# A Nanobody at a Basic Helical Face of Integrase

The target is an integrase from the Stutzerimonas stutzeri group; integrases are enzymes that splice one stretch of DNA into another. The sequence shown may be a single domain of it.

Target sequence: MISHILARIRWNGLSPLHQRRHSTRIKVMLNAMAERFPHLKHPEQVKLKHLCWLHDMWLIKQGFADATRSDYKRSMALLVAALGGSLHWQSALNMTKDSRKGGRPETCKAIKTKRRS

The binder is a nanobody of 121 residues, numbered here sequentially along the chain rather than by an antibody scheme.

Starting binder: QVQLQESGGGLVQPGGSLRLSCAASGRTFSGDTASWFRQAPGKEREFVAVAFWRTGFTFYADSVQGRFTVSRDDAKNTVYLQMNSLKPEDTAVYYCAIFVFDDDGDDDRYWGQGTQVTVSS

This is the structural model for those sequences.
């Protein structure tokens, strides 16, 4: 699963150093997701709820400095795009420039996750 | 309740080695992610290393890659950080942490109290 997702990343002219740093953060996040949701075997099984868990549960609780947490969010945007992320996913993860324009019906806070499923 | 206790810190000369231990009580490490962080005086806490149980992968900060190794002993419920080729910039309080997955989705992270590592001539 993880290597297939990494192969889908679009680097958009980023330097080799930035590509390596993004790759490392994405590997950390995907390994965390694979341990939390052991049924995930293929990239197509990753759903919005798994990304919401990364964004609003896992990342928040790592104790990272603000700059490091921002770096992870930038890396997560590349991950979402590599998974074929829709505008809906980007909005739920607060990755659009127009966030907060009005009450959106679906957010990560409305999505519960259990260890199994 | 999960409690983590770090040990093995101390004063060491540049180029030296130390092995930090993180012993858990109140929970077995099965399935939990273990990580190490450090904080030097006046600096923000920084990531050092993380070990993933199910995937078998470890990841290291660039500053310690090739010098530090995470391992564990399941029988002792203990995670280790082997630190080789120590440099003065490795001076910090080192923290062990685990991320515990809850069946009902109340996942949480637990921290140890820290152990001081000082690398000085």
């Amino acid at each position: 699963m993880i290597s297939h997702i990494l192969a889908r990343i679009r680097w958009n002219g980023l330097s080799p150093l930035h590509q390596r740093r993004h790759s490392t953060r994405i590997k950390v996040m995907l390994n965390a997701m694979a341990e939390r949701f052991p049924h995930l075997k293929h990239p197509e099984q990753v759903k919005l709820k798994h990304l919401c868990w990364l964004h609003d549960m896992w990342l928040i609780k790592q104790g990272f400095a603000d700059a490091t947490r921002s770096d992870y969010k930038r890396s997560m945007a590349l991950l979402v795009a590599a998974l074929g992320g829709s505008l809906h996913w980007q909005s739920a993860l607060n990755m659009t420039k127009d966030s907060r324009k009005g009450g959106r019906p679906e957010t990560c806070k409305a999505i519960k996750t259990k260890r199994r499923s | 309740q999960v409690q983590l206790q770090e040990s093995g810190g101390g004063l060491v000369q540049p180029g030296g080695s130390l092995r930090l231990s993180c012993a858990a009580s109140g929970r077995t490490f099965s399935g939990d992610t273990a990580s190490w962080f450090r904080q030097a005086p006046g600096k923000e806490r920084e990531f050092v290393a993380v070990a993933f149980w199910r995937t078998g992968f470890t990841f290291y900060a660039d500053s310690v890659q090739g010098r530090f190794t995470v391992s564990r002993d399941d029988a002792k419920n203990t995670v280790y950080l082997q630190m080789n080729s120590l440099k003065p910039e490795d001076t910090a309080v080192y923290y062990c942490a685990i991320f515990v997955f809850d069946d009902d989705g109340d996942d949480d992270r637990y921290w140890g109290q820290g152990t001081q590592v000082t690398v000085s001539s």

Structures and outcomes alike are computed, not measured at the bench, so whether any of these designs really binds is unknown.

## The site

The modelled site lies mainly on two stretches of target helix, one running from Arg20 to Arg36 and the other from Trp53 to Asp66, with nearby loop residues at the edges. It is rich in arginine and lysine, but Glu35 gives it an acidic spot, and Val28, Ala32 and Trp58 offer greasy surface.

In the starting design, the binder's CDR2 lies along the first helix. Phe52 packs against target Val28, Asn31, Ala32 and Glu35, and Phe59 against Lys27, Val28 and Asn31. CDR3 reaches the second helix: Phe99 packs on Trp53, Trp58 and Lys61, while Asp107 and Asp108 form salt bridges with Arg36 and Lys61. In the framework, Asp62 pairs with Arg20 and Arg21, and Phe37, Glu44 and Phe47 rest on Phe64 and Ala65.

Each trial below changes the running best, which at first is the starting design.

## Trial 1: glutamine for Asp104, glutamate for Asp108

Both changes are in CDR3. Asp104 only grazes target Thr113, whereas Asp108 holds a salt bridge with Lys61.

The Gln104, Glu108 variant should bind the target about as well as the running best, which therefore stays as it is. Gln104 gains a side-chain hydrogen bond to the backbone of Arg116, and Glu108 keeps the salt bridge. The likely reason for so little change is that glutamate carries the same negative charge as aspartate.

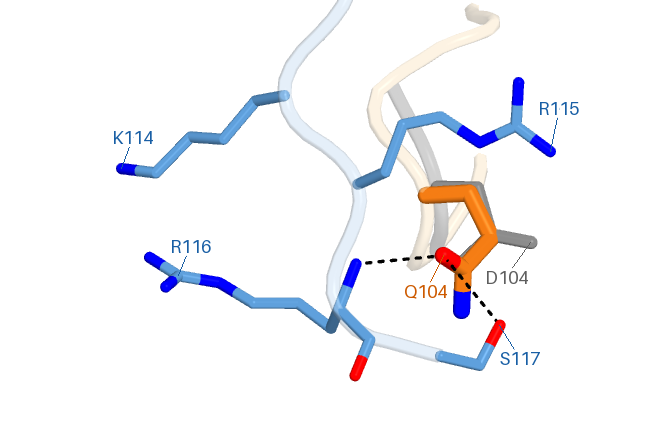
Glutamine in place of Asp104, near target residues Lys114, Arg115, Arg116 and Ser117; the old side chain is gray, the new one orange and the target's residues blue. These views use one predicted model apiece and draw its polar contacts as dashes; a bond that most other predictions lack is treated as absent in the text.

## Trial 2: leucine for Phe52, leucine for Arg54, threonine for Phe59

Three CDR2 residues change at once. Phe52 and Phe59 pack on the first helix, Phe52 around Ala32 and Phe59 around Lys27. Arg54 packs on Glu35 and Pro38 and makes a backbone hydrogen bond to Glu35.

Following this triple change, the target is predicted to be bound far worse than by the running best, which stays. The model no longer places the binder reliably, so no new contacts can be read. Losing two aromatic rings and a positive charge beside Glu35 probably contributes, but the shares cannot be separated.

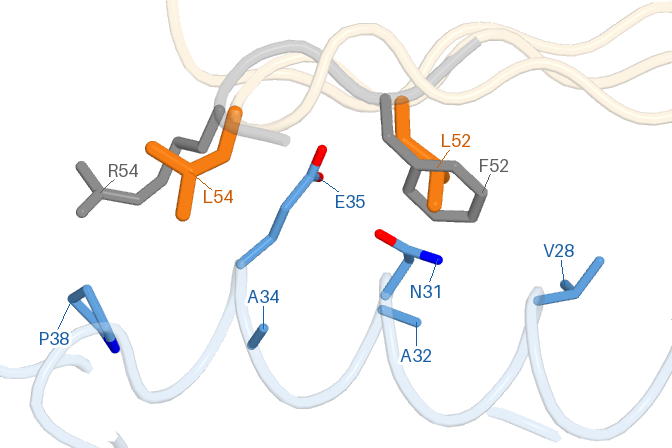
Leucine in place of Phe52 and of Arg54, near target residues Val28, Asn31, Ala32, Ala34, Glu35 and Pro38.

## Trial 3: tyrosine for Gly31, glutamine for Phe52

Gly31, in CDR1, makes only slight contact with target Glu35. Phe52 is again the residue packed across Val28, Asn31, Ala32 and Glu35.

Curator note — with Tyr31 and Gln52 in place, the binder plausibly binds the target much worse. The running best is kept. The predicted pose is too uncertain to show what either new side chain does. A polar glutamine is likely a poor substitute for phenylalanine against Val28 and Ala32, though the bulkier Tyr31 may share the blame.

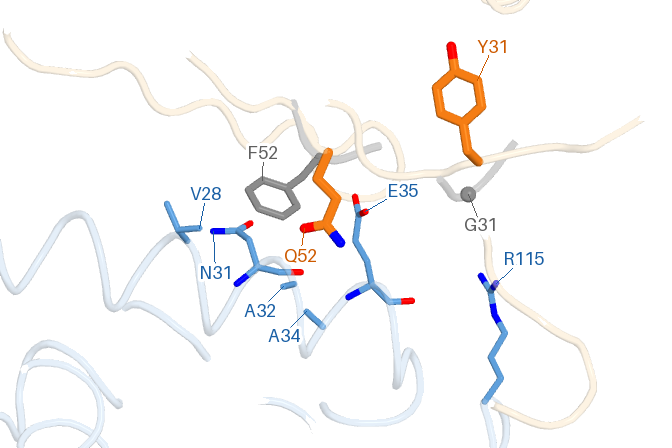
Glutamine in place of Phe52 and tyrosine in place of Gly31, laid onto the earlier design's pose, near target residues Val28, Asn31, Ala32, Ala34, Glu35 and Arg115.

## Trial 4: isoleucine for Phe99

This single change is in CDR3, where Phe99 packs on target Trp53, Trp58 and Lys61.

So, the Ile99 variant versus the running best: the variant is predicted to bind more weakly, and it is not carried forward. Ile99 has only marginal contact with Trp58 and Gln62. Elsewhere, Thr55 loses its packing on Asn31 and Asp107 its packing on Met57, while Arg54 gains a hydrogen bond to the backbone of Glu35. Isoleucine is greasy but smaller and has no aromatic ring, which probably leaves the tryptophans poorly covered.

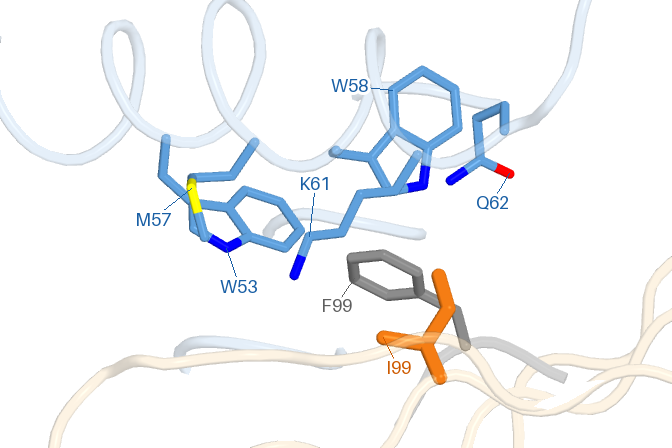
Isoleucine in place of Phe99, near target residues Trp53, Met57, Trp58, Lys61 and Gln62.

## Trial 5: histidine for Phe52, leucine for Trp53, glycine for Thr55

All three residues are in CDR2. Phe52 packs on the first helix, Trp53 makes a backbone hydrogen bond to target Glu35, and Thr55 both packs on Asn31 and hydrogen-bonds to it.

The His52, Leu53, Gly55 variant should bind the target far less tightly than the running best, which remains in place. No dependable pose emerges. Glycine has no side chain with which to replace threonine's bond to Asn31, and histidine is more polar than phenylalanine; either could matter, and the trial does not say which does.

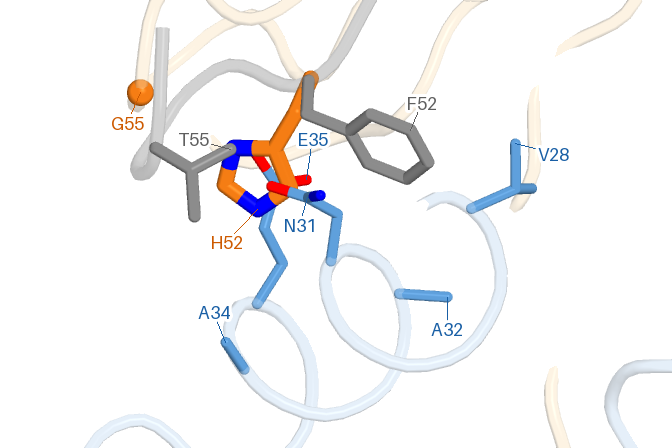
Histidine in place of Phe52 and glycine in place of Thr55, laid onto the earlier design's pose, near target residues Val28, Asn31, Ala32, Ala34 and Glu35.

## Trial 6: glutamine for Arg109

Arg109 sits at the end of CDR3. Its side chain hydrogen-bonds to Gln62 and to the backbone of Lys61, and it packs on Gln62.

Following the change to Gln109, the target is predicted to be bound better than by the running best, so this variant becomes the new running best. Gln109 still packs on Gln62 and now hydrogen-bonds to its backbone. Asp108 adds packing on Lys61 and Thr55 a backbone hydrogen bond to Glu35, while Asp107 gives up its backbone bond to Lys61. A likely benefit is the removal of a positive charge next to Lys61.

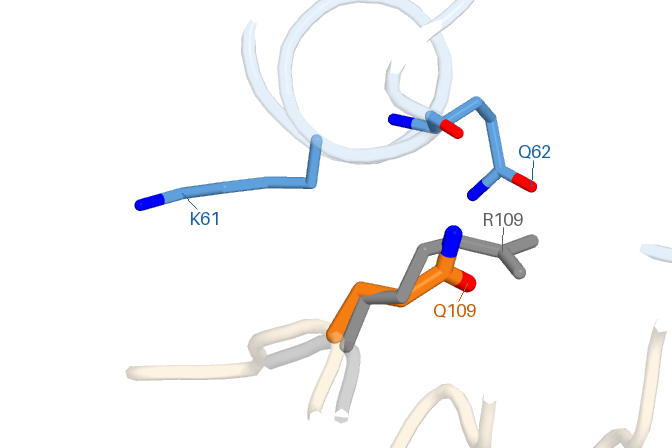
Glutamine in place of Arg109, near target residues Lys61 and Gln62.

## Trial 7: valine for Arg54, tyrosine for Asp108, phenylalanine for Gln109

Arg54 packs on target Glu35 and Pro38, with Arg115, a like charge, close by. Asp108 pairs with Lys61, and Gln109 holds Gln62.

Curator note — with Val54, Tyr108 and Phe109 in place, the binder plausibly binds the target much worse. The running best stands. Val54 keeps the backbone hydrogen bond to Glu35 but loses Pro38. Tyr108 finds no lasting contact, and Phe109 only brushes Lys61 and Gln62. The loss of the negative charge opposite Lys61 is a plausible cause, but the three changes are not separated.

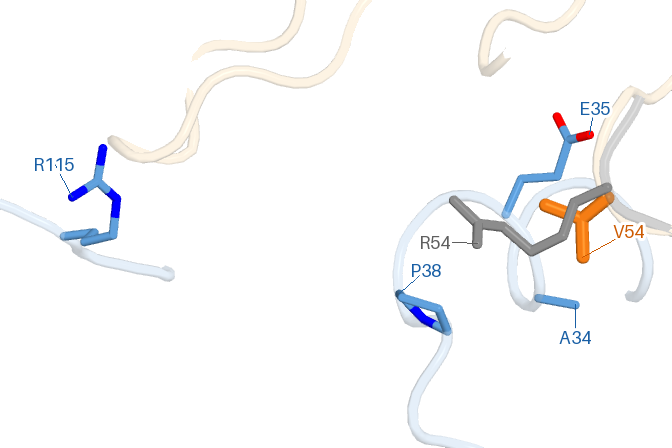
Valine in place of Arg54, near target residues Ala34, Glu35, Pro38 and Arg115.

## Trial 8: tryptophan for Phe59, histidine for Phe99

In the running best, Phe59 packs on target Thr24 and Val28 from CDR2, and Phe99 on Trp53, Trp58 and Lys61 from CDR3.

So, the Trp59, His99 variant versus the running best: the variant is predicted to bind far more weakly, and it is set aside. With no trustworthy pose, the new contacts are unknown. Tryptophan may be too large for its place and histidine too polar for its own, but the trial cannot tell these apart.

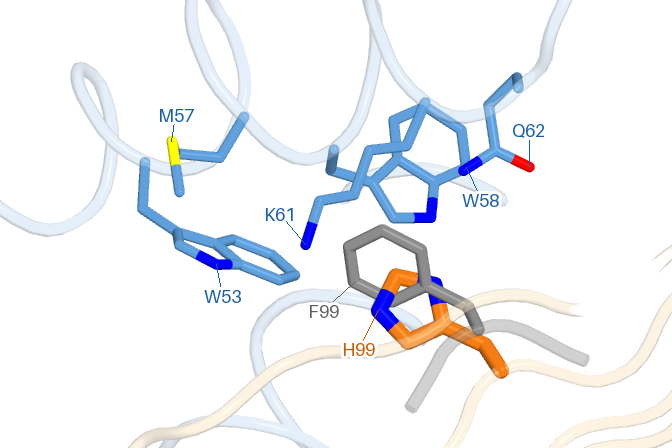
Histidine in place of Phe99, near target residues Trp53, Met57, Trp58, Lys61 and Gln62.

## Trial 9: serine for Thr33, alanine for Phe57, arginine for Asp102

Thr33, in CDR1, lightly touches target Glu35. Phe57, in CDR2, packs on Lys27, Val28 and Asn31. Asp102, in CDR3, makes a backbone hydrogen bond to Arg36.

The Ser33, Ala57, Arg102 variant should bind the target more tightly than the running best, and it takes over that place. Yet the new residues touch less: Ser33 has no steady contact, and Ala57 and Arg102 only skim Asn31 and Arg36. Phe101 gains packing on Trp53, while Asp107 loses its packing on Arg36. These contacts do not explain the gain, and no single change can claim it.

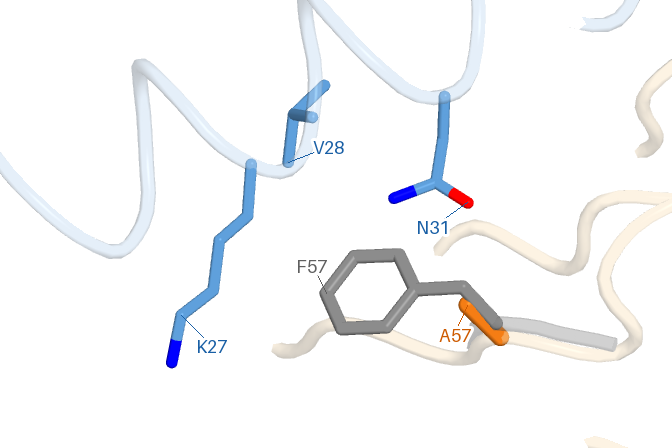
Alanine in place of Phe57, near target residues Lys27, Val28 and Asn31.

## Trial 10: methionine for Phe52, serine for Thr55, glutamate for Asp107

Phe52 and Thr55 make their usual CDR2 contacts with the first helix. Asp107, in CDR3, forms a salt bridge with target Arg36, hydrogen-bonds to Trp53 and packs on Met57.

Following these three changes, the target is predicted to be bound far worse than by the running best, which is retained. The pose is again unreliable. Methionine is greasy but not aromatic, and glutamate keeps the charge of aspartate on a longer side chain; which change does the harm is left open.

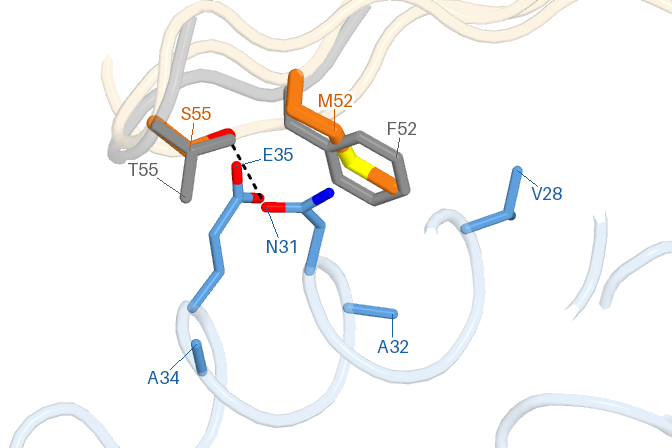
Methionine in place of Phe52 and serine in place of Thr55, near target residues Val28, Asn31, Ala32, Ala34 and Glu35.

## Trial 11: glutamine for Phe99, leucine for Arg102, glutamate for Asp103

All three are CDR3 residues. Phe99 packs on target Trp53, Trp58 and Lys61; Arg102 skims Arg36, and Asp103 skims Lys114 and Arg115.

Curator note — with Gln99, Leu102 and Glu103 in place, the binder plausibly binds the target worse, and the running best does not change. Gln99 makes a hydrogen bond to Gln62 but loses the packing, and the other two new residues hold nothing steadily. Trp53 of the binder also loses its backbone bond to Glu35. One polar bond probably does not repay the lost aromatic surface.

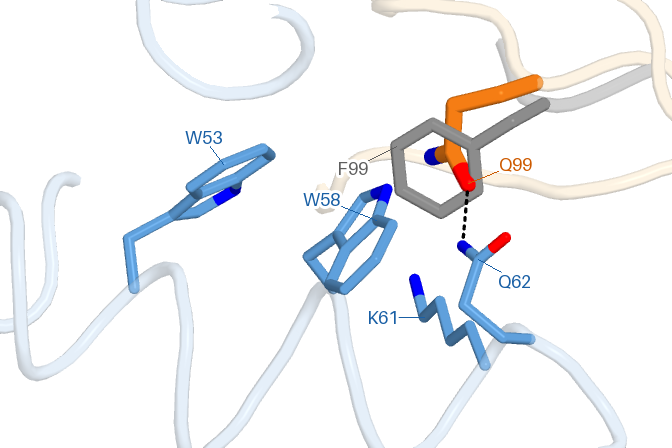
Glutamine in place of Phe99, near target residues Trp53, Trp58, Lys61 and Gln62.

## Trial 12: lysine for Arg54, leucine for Thr55, aspartate for Arg102

Arg54 packs on target Glu35 and Pro38 and makes a backbone bond to Glu35. Thr55 packs on and hydrogen-bonds to Asn31. Arg102 barely reaches Arg36.

So, the Lys54, Leu55, Asp102 variant versus the running best: they are predicted to bind about the same, and the running best is kept. Lys54 preserves the backbone bond and the packing on Glu35. Leu55 gives up the side-chain bond to Asn31 but packs on Asn31, Ala34 and Glu35. Greasy contact seems to offset the lost polar one.

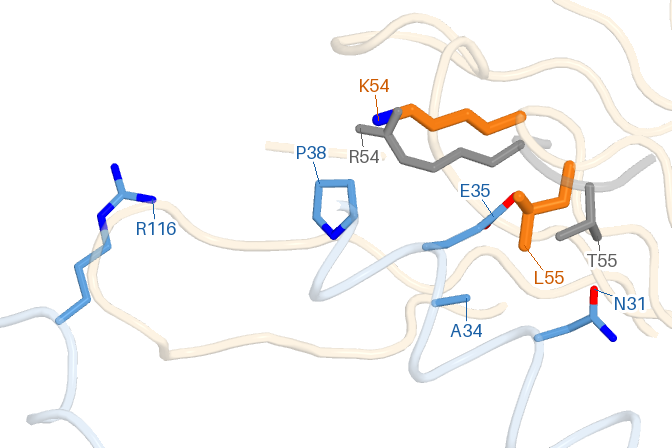
Leucine in place of Thr55 and lysine in place of Arg54, near target residues Asn31, Ala34, Glu35, Pro38 and Arg116.

## Trial 13: asparagine for Asp32, tyrosine for Phe101

Asp32, in CDR1, lightly touches target Glu35. Phe101, in CDR3, packs on Glu35, Arg36 and Trp53.

The Asn32, Tyr101 variant should bind the target more tightly than the running best, and it becomes the new one. Tyr101 keeps all of that packing and adds a hydrogen bond to Glu35, to which Ser33 now bonds as well. Asn32 still makes only light contact, but it removes a negative charge near Glu35. Both changes plausibly help, though they are not tested apart.

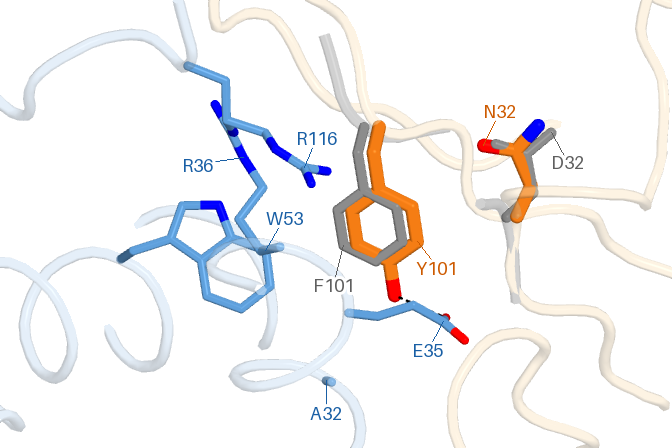
Tyrosine in place of Phe101 and asparagine in place of Asp32, near target residues Ala32, Glu35, Arg36, Trp53 and Arg116.

## Trial 14: lysine for Ser33, serine for Phe52, asparagine for Phe59

Ser33 now hydrogen-bonds to target Glu35, and Phe52 and Phe59 pack along the first helix.

Following these changes, the target is predicted to be bound far worse than by the running best, which stays. No credible pose remains from which to judge Lys33. Two small polar residues probably cannot replace two aromatic rings on this helix.

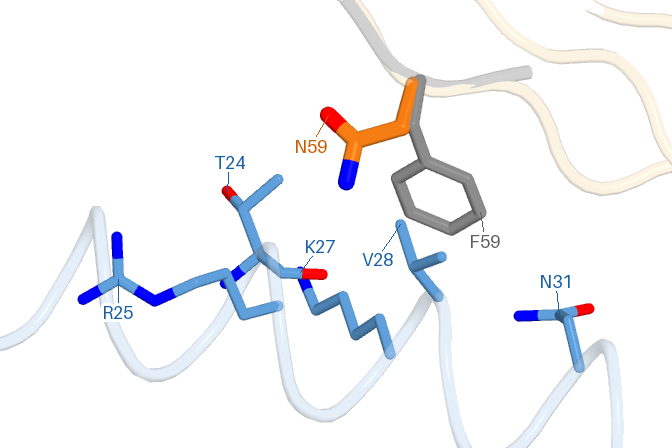
Asparagine in place of Phe59, laid onto the earlier design's pose, near target residues Thr24, Arg25, Lys27, Val28 and Asn31.

## Trial 15: leucine for Phe52, serine for Thr55

Phe52 packs on target Val28, Asn31, Ala32 and Glu35; Thr55 packs on Asn31 and hydrogen-bonds to it.

Curator note — with Leu52 and Ser55 in place, the binder plausibly binds the target much worse, and the running best is unchanged. Here the contacts can be read. Leu52 packs only on Asn31 and Glu35, and Ser55 keeps its hydrogen bond but not its packing. Both side chains are smaller than those they replace, which likely costs contact with the helix.

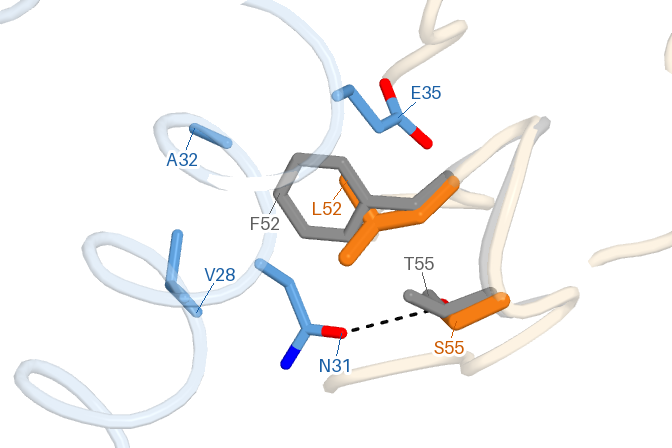
Leucine in place of Phe52 and serine in place of Thr55, near target residues Val28, Asn31, Ala32 and Glu35.

## Trial 16: arginine for Phe52, leucine for Phe59, tyrosine for Asp104

Phe52 and Phe59 hold the first helix as before, and Asp104, in CDR3, barely meets target Arg115.

So, the Arg52, Leu59, Tyr104 variant versus the running best: the variant is predicted to bind far more weakly, and it is not adopted. Its pose cannot be trusted. Arginine brings a positive charge to a site that already has many, a likely handicap, though the other changes may add to it.

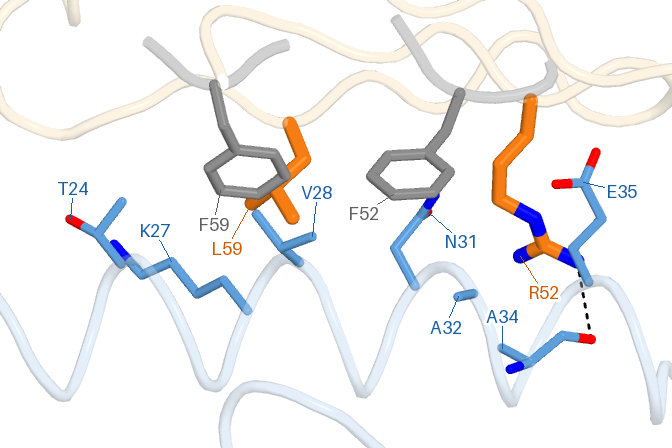
Arginine in place of Phe52 and leucine in place of Phe59, near target residues Thr24, Lys27, Val28, Asn31, Ala32, Ala34 and Glu35.

## The best design

The overall best is the variant from Trial 13, predicted to bind far better than the starting design. It carries Asn32, Ser33, Ala57, Tyr101, Arg102 and Gln109.

Final binder: QVQLQESGGGLVQPGGSLRLSCAASGRTFSGNSASWFRQAPGKEREFVAVAFWRTGATFYADSVQGRFTVSRDDAKNTVYLQMNSLKPEDTAVYYCAIFVYRDDGDDDQYWGQGTQVTVSS

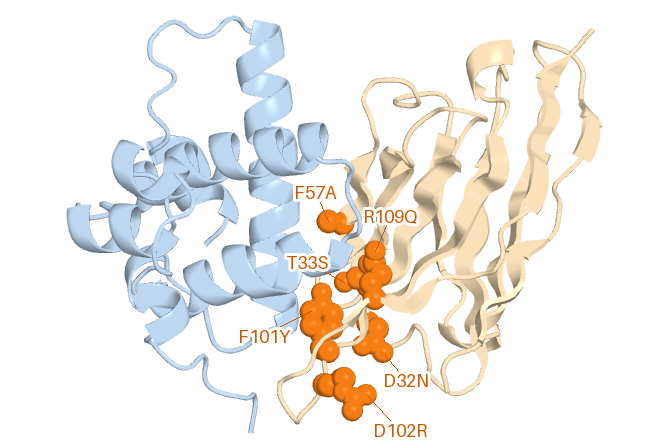
The whole final complex, with the target in pale blue, the binder in pale orange and the side chains that differ from the start as orange spheres.

## What this target wants from a binder

The predictions favor an aromatic anchor on each helix. At position 52, phenylalanine is the residue to keep: leucine, glutamine, histidine, methionine, serine and arginine all appear in variants predicted to be far worse, though never alone. Phe59 shows the same pattern against threonine, tryptophan, asparagine and leucine, with the same doubt. At 99 the evidence is cleaner, since isoleucine alone weakens predicted binding; glutamine and histidine also fall short, in company with other changes.

Around these anchors, charge should complement the target. An acid at 108 suits Lys61, where glutamate appears to serve as well as aspartate, while tyrosine appears only in a much weaker combination. Asp107 faces Arg36 and is best left alone, since its one replacement, glutamate, comes in a losing group. Asp62 pairs with Arg20 and Arg21 but is never tested.

Glu35 favors hydrogen-bonding partners: Tyr101 and Ser33 both reach it in the best design. At 54, arginine or lysine looks acceptable, whereas leucine and valine occur only in losing combinations. Position 55 appears to accept threonine or, in one combination, leucine; glycine and serine appear only in losing ones. At 109, glutamine is predicted to be better than arginine on its own, and phenylalanine looks unpromising.

More contact is not always better. Alanine at 57 belongs to an improved combination despite touching less, for reasons the contacts do not show. The changes to avoid, on these predictions, are those that strip aromatic surface from 52, 59 or 99, or remove the acid facing Lys61.